Side-chain substitutions in a minibinder against HypA

The starting design is a 64-residue minibinder against the archaeal hydrogenase maturation factor HypA. Its strand pairs with a strand of the target, its N-terminal loop lies beside a target helix, and its two helices cover a largely nonpolar surface nearby. The structures and binding effects described here all come from computation, not measurement.

Target sequence: MHEVSVMADLIEAIKKELERYDVVSVKEVYLIVGKLTNLGSEQLEFAFEIMSKDSILDGSKLTIKEEEIEVRCSQCGYEGPVNNMDIGEESHFSVPILSCPKCGSAVIITAGKSCRVSSIDIEEAD

Starting binder sequence: QARLEKGPGKGRYKFYQTQEEKAMENFLEFIDKVLEYNKKEGASEKVYNQALTTKLIFLEAMLQ

Predicted starting complex, target first:
Amino acid sequence: MHEVSVMADLIEAIKKELERYDVVSVKEVYLIVGKLTNLGSEQLEFAFEIMSKDSILDGSKLTIKEEEIEVRCSQCGYEGPVNNMDIGEESHFSVPILSCPKCGSAVIITAGKSCRVSSIDIEEAD
Amino acid sequence: QARLEKGPGKGRYKFYQTQEEKAMENFLEFIDKVLEYNKKEGASEKVYNQALTTKLIFLEAMLQ
Repeated sequence: MHEVSVMADLIEAIKKELERYDVVSVKEVYLIVGKLTNLGSEQLEFAFEIMSKDSILDGSKLTIKEEEIEVRCSQCGYEGPVNNMDIGEESHFSVPILSCPKCGSAVIITAGKSCRVSSIDIEEAD
Repeated sequence: QARLEKGPGKGRYKFYQTQEEKAMENFLEFIDKVLEYNKKEGASEKVYNQALTTKLIFLEAMLQ
């Protein structure tokens, strides 16, 4: 729902796991965020910057990779991206059309739901 | 649960933690705002029905 709430949970999990290692510093955190989440990358970056201060993550870089929405249609065999519907003044809302772009049938969502830390670059004391 | 696994490259660790469920709740709130907007602004029935269809397909996907 809220970029701050998502980031808080991610950071807490990172900090807890890093307690298992003798970490000198964290250099970079890699996050994968699916477009279907509708989470804003800039808002996630701001939340990370604020919440990482005065912690082991202070000064680290956050790199966000956006995951495209992909679907599969069992009716016609389509596999690939979806179209979007722009709604409101100046296309204020961009809503994914989660039906098959070729035949209009219901589809299975095969990508675009991710919200996860994929890797972390750290410097260990050794 | 989150865990750390040593991956390729010096000093880089793979991390297995996800907030997919919380992130999907954000989409549900977004689509509900879209539906409310279309209801209040008198948008065409076609636009409203497409947004509703997206919500229903999304909810079906969450059950899998």

1. G11->A adds a methyl group to the binder's strand, where the glycine backbone hydrogen-bonds with target I122. Should it be adopted, the target is predicted to be held about as tightly as by the starting design, which stays in place. A11 keeps the backbone bond and makes no new contact, so the methyl seems merely tolerated.

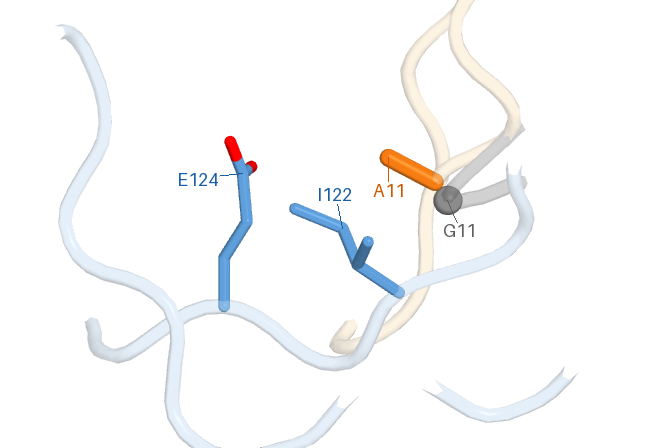
G11->A near target I122 and E124, with the old side chain gray, the new one orange and target residues blue. Only one of the repeated predictions is pictured each time, with dashes for its possible hydrogen bonds; the text counts only contacts that most of the models share.

2. Q50->I replaces a glutamine in the binder's second helix that rests on target M85. Swap it in and predicted binding ends up stronger, making this the best design so far. I50 touches target I97 as well as M85, and a branched hydrocarbon probably suits this nonpolar pair better than an amide does.

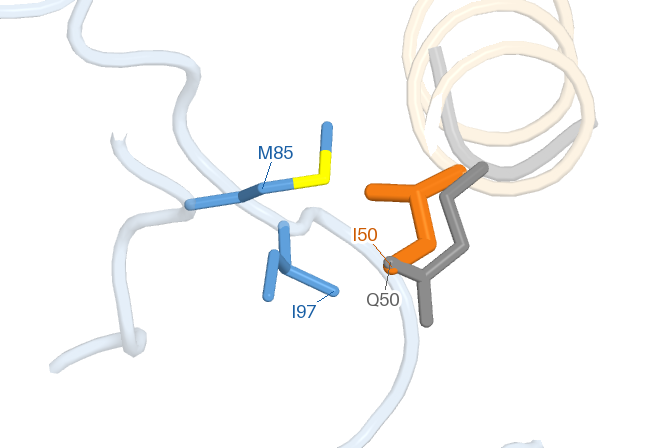
Q50->I beside target M85 and I97.

3. I57->S changes a second-helix residue that lies against target L98, S99 and A106. This design's computed binding underperforms the best design so far, and I57 stays. Serine still touches L98 and hydrogen-bonds to its backbone but loses the other two, suggesting that the bond cannot repay the lost packing.

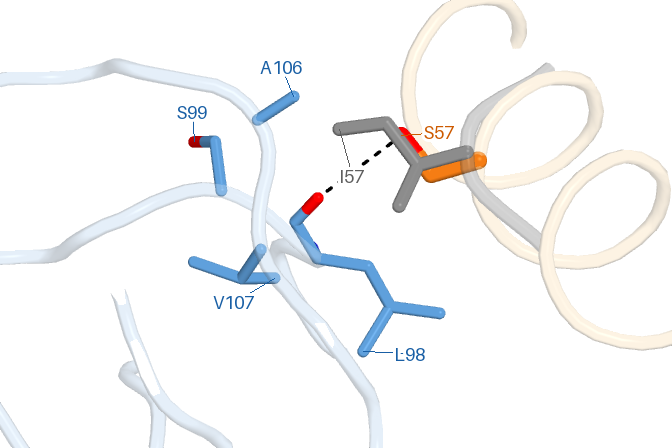
I57->S with target L98, S99, A106 and V107.

4. A2->S alters a binder loop residue that only grazes target A13 and E17. Relative to the best design so far, it leaves the modelled association about the same and is not kept. Serine hydrogen-bonds to E17, but a backbone bond between binder Q17 and target V117 disappears, perhaps cancelling any benefit.

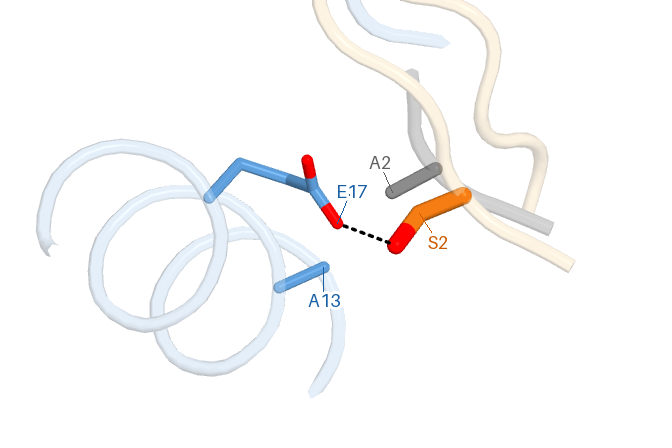
A2->S near target A13 and E17.

5. Q17->Y falls in the binder's strand, where glutamine touches target A13 and pairs with the backbone of V117. With it adopted, the target is expected to be held far more tightly, so it is carried forward. Tyrosine keeps both contacts and also packs against target L10 and V117. Its ring likely fills nonpolar space between the target's helix and strand.

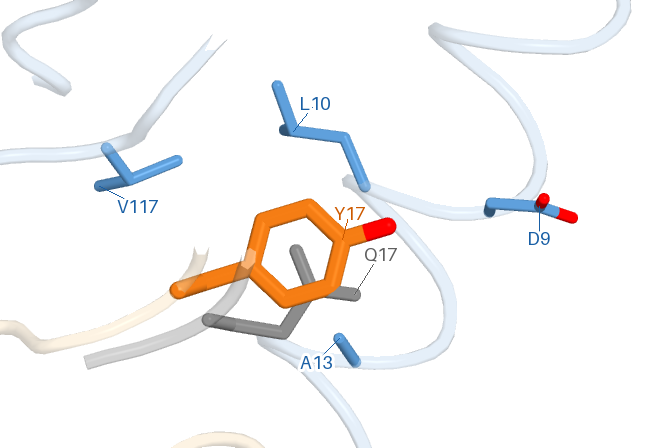
Q17->Y among target D9, L10, A13 and V117.

6. L4->R replaces a loop leucine that lies on target E17 and Y21 and hydrogen-bonds to both through its backbone. Swap in arginine and the design ends up a weaker binder in the prediction, so L4 stays. R4 trades those contacts for a salt bridge with target E124, apparently a poorer anchor for the loop.

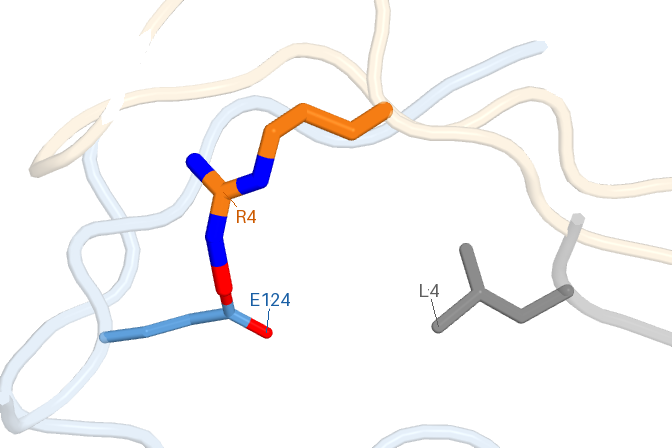
L4->R near target E124, with the old binder laid onto the new pose.

7. G11->R, Q19->I and N26->Y come together. Binder G11 pairs with target I122, while binder Q19 touches target V6 and hydrogen-bonds to D9 and the C115 backbone. In the binder's first helix, N26 touches target H2 and L39 and bonds to the backbones of T37 and N38. This design's predicted binding falls far below the best design so far, and it is dropped. R11 adds a salt bridge with target E124, I19 reaches target L10 but loses the D9 bond, and Y26 exchanges its backbone partners for target S5 and V6. The lost hydrogen bonds may matter, but no single substitution can be blamed.

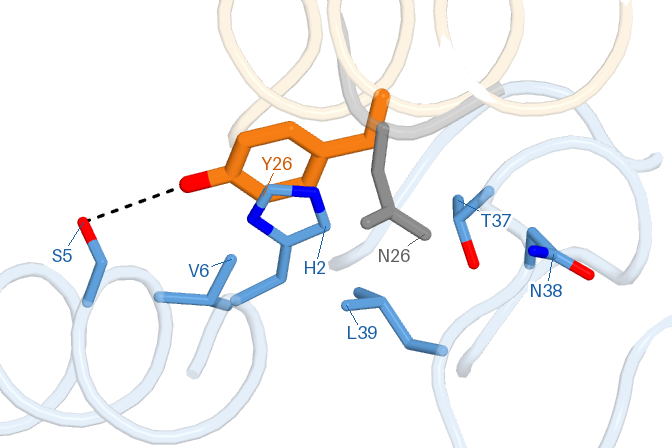
N26->Y with target H2, S5, V6, T37, N38 and L39.

8. F15->H changes a strand residue whose ring sits among target I14, E17, V117, S119 and I120. Relative to the best design so far, it greatly weakens the computed association, and F15 stays. Histidine keeps the backbone bond with target S118 but packs against only E17 and I120. The smaller, more polar ring probably underfills this largely hydrophobic site.

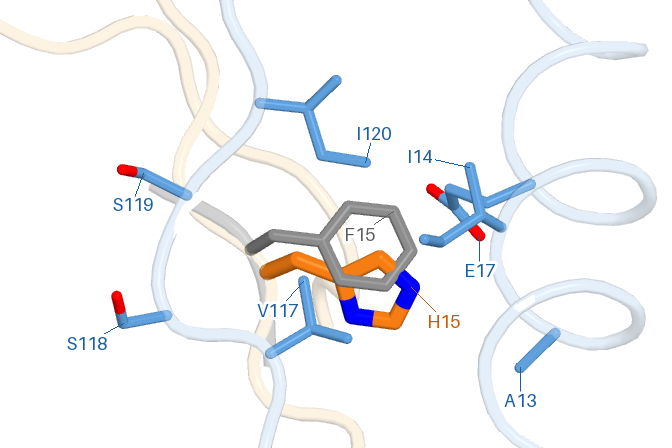
F15->H among target A13, I14, E17 and V117 through I120.

9. Q19->L replaces the strand glutamine that touches target V6 and hydrogen-bonds to D9. Should it be adopted, the target is predicted to be held far more weakly, so Q19 is retained. Leucine contacts target V6, D9 and L10 and still pairs with C115, but cannot hydrogen-bond to the carboxylate. Isoleucine loses the same bond in design 7, which suggests that D9 needs a polar partner.

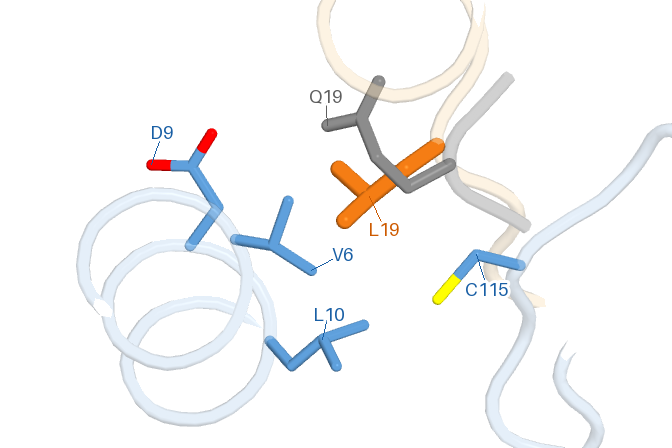
Q19->L with target V6, D9, L10 and C115.

10. G11->V puts a branched side chain where the binder's glycine pairs with target I122. Swap it in and modelled binding ends up weaker, so G11 remains. The backbone bond survives, and this residue's contacts do not explain the drop. Since alanine is tolerated, the extra bulk may be responsible.

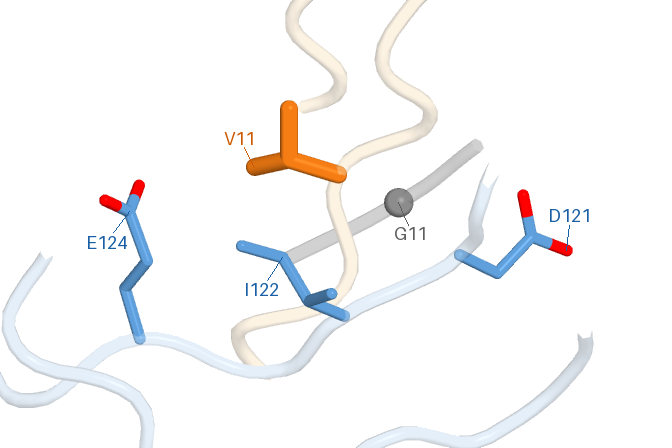
G11->V near target D121, I122 and E124.

11. L4->K exchanges the loop leucine that rests on target E17 and Y21. This design's predicted binding underperforms the best design so far by a wide margin, and it is set aside. Like arginine, lysine leaves both residues for a salt bridge with target E124. Losing leucine's anchorage is again the likely cost, though the contacts do not show why lysine fares worse.

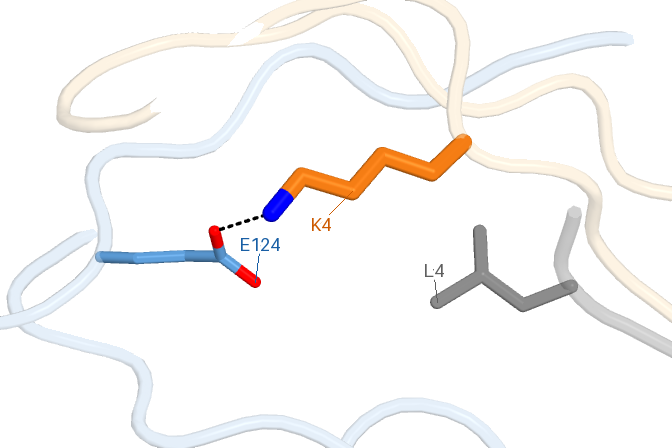
L4->K near target E124, with the old binder laid onto the new pose.

12. Y13->I alters a strand residue that lies on target I122 and pairs with the backbone of I120. Relative to the best design so far, it weakens the predicted association and is not kept. Isoleucine retains both contacts and adds target Y21, but binder L4 loses its hold on target E17. The cost may therefore lie in unsettling the neighboring loop.

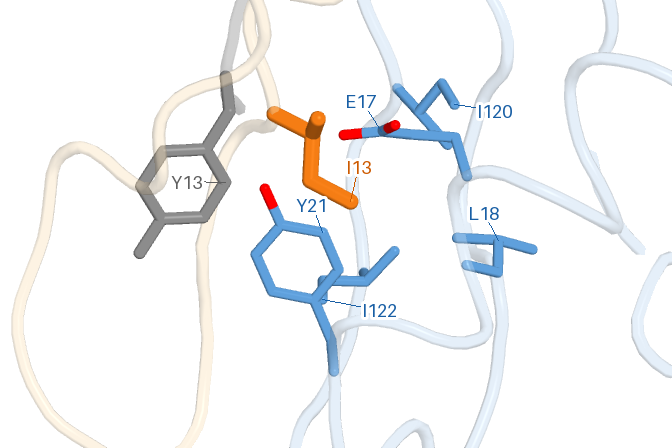
Y13->I with target E17, L18, Y21, I120 and I122.

13. N38->L, F58->Y and A61->N change both binder helices. Binder N38, in the first, has no lasting target contact, while F58 and A61, in the second, touch target L36 and I109 respectively. With all three adopted, the target is expected to be held more tightly, and this becomes the best design so far. L38 reaches target I87, and Y58 stays on L36. N61 lies against target I108 and I109 and hydrogen-bonds to the backbones of V107 and I109. Added packing or hydrogen bonding could help, but the credit cannot be divided.

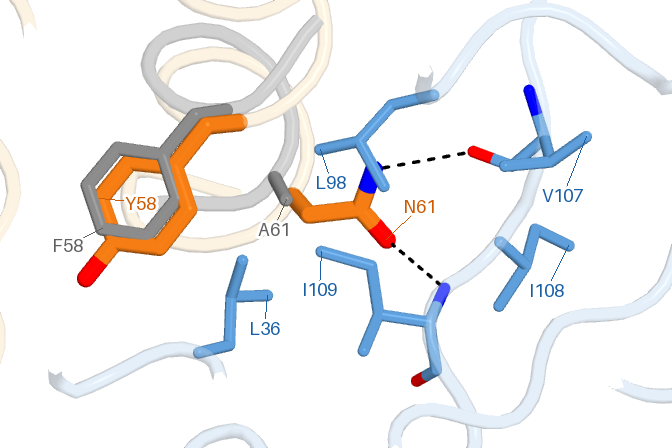
A61->N and F58->Y with target L36, L98, V107, I108 and I109.

14. V47->E puts a charge on a second-helix position that touches target M85. Swap it in and the design is predicted to bind much like the best design so far, which keeps V47. Glutamate also rests on M85, plausibly through its hydrocarbon stem, with the charge left in solvent.

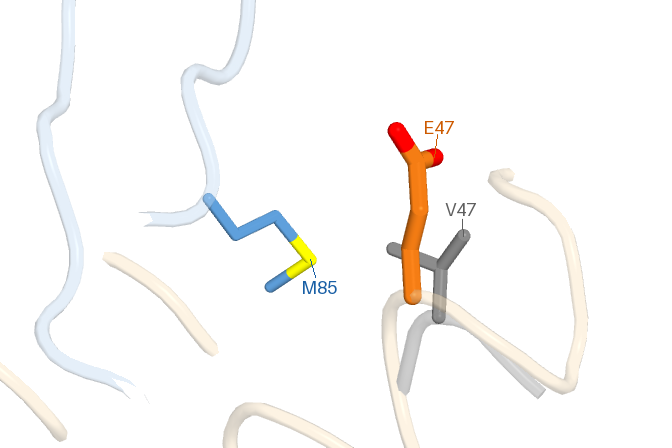
V47->E beside target M85.

15. Y17->L, T18->D and N26->Q are made together. On the binder's strand, Y17 touches target L10, A13 and V117, and T18 touches target R116. Binder N26 meets target H2 and L39 and bonds to the T37 and N38 backbones. This design's computed binding underperforms the best design so far, and none of the three is kept. L17 loses side-chain packing with V117, D18 touches R116 without forming a salt bridge, and Q26 loses the T37 bond. Either loss could contribute, but their effects are not separated.

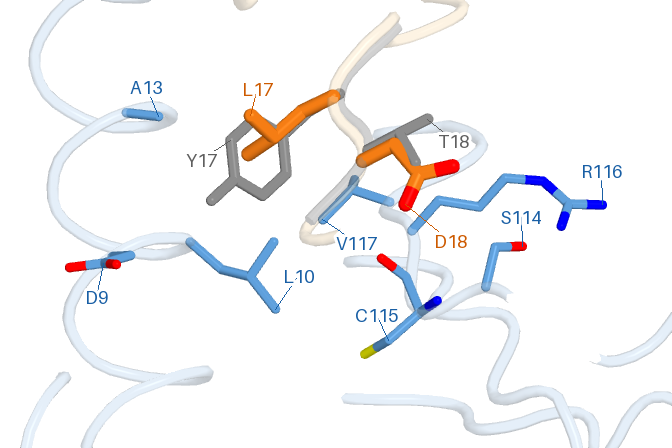
Y17->L and T18->D with target D9, L10, A13 and S114 through V117.

16. N61->I replaces the second-helix asparagine that touches target I108 and I109 and bonds to the V107 and I109 backbones. Relative to the best design so far, it leaves the predicted association essentially unaltered, and N61 stays. Isoleucine touches only I109, while binder I31 and T54 gain contact with target V95. Asparagine's hydrogen bonds thus seem dispensable, or replaceable by packing elsewhere.

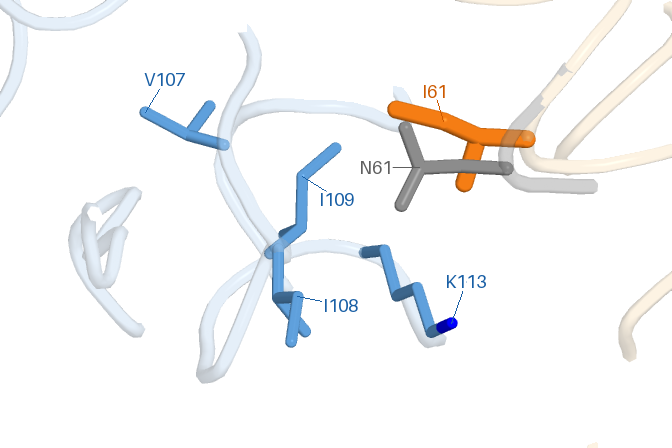
N61->I near target V107, I108, I109 and K113.

The best design overall is design 13, which carries Q17->Y, N38->L, Q50->I, F58->Y and A61->N. It is predicted to bind far better than the starting design, and its interface is modelled with confidence.

Final binder sequence: QARLEKGPGKGRYKFYYTQEEKAMENFLEFIDKVLEYLKKEGASEKVYNIALTTKLIYLENMLQ

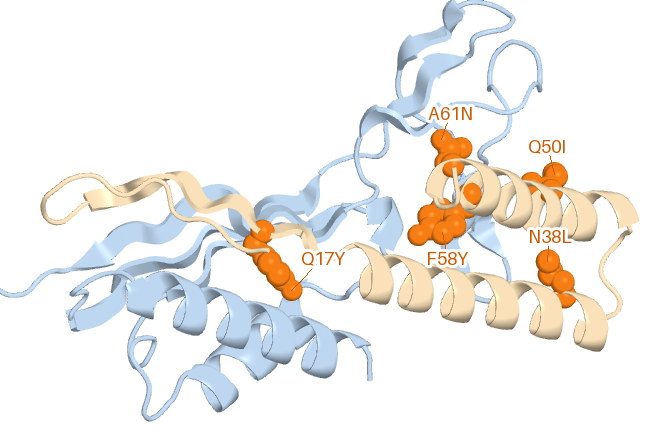
The final complex, with the target pale blue, the binder pale orange and side chains that differ from the start as orange spheres.

Against HypA, the predictions favor a binder strand that pairs along target C115 to I122 and carries large aromatic rings at positions 15 and 17, with a hydrogen-bonding glutamine at 19 facing target D9. They also prefer tyrosine to isoleucine at binder position 13, a small residue at 11, and leucine at 4 against target E17 and Y21. On the binder's helices, they favor nonpolar side chains at 50, against target M85 and I97, and at 57, against target L98 and A106. Binder L38, Y58 and N61 are favored as a set, while positions 2, 47 and 61 each accept both polar and nonpolar residues.

The predictions disfavor a long positive side chain at binder position 4, valine at 11, smaller and more polar residues at 15 or 57, and a purely nonpolar one at 19. A new salt bridge or hydrogen bond appears to be a poor trade wherever it costs established packing.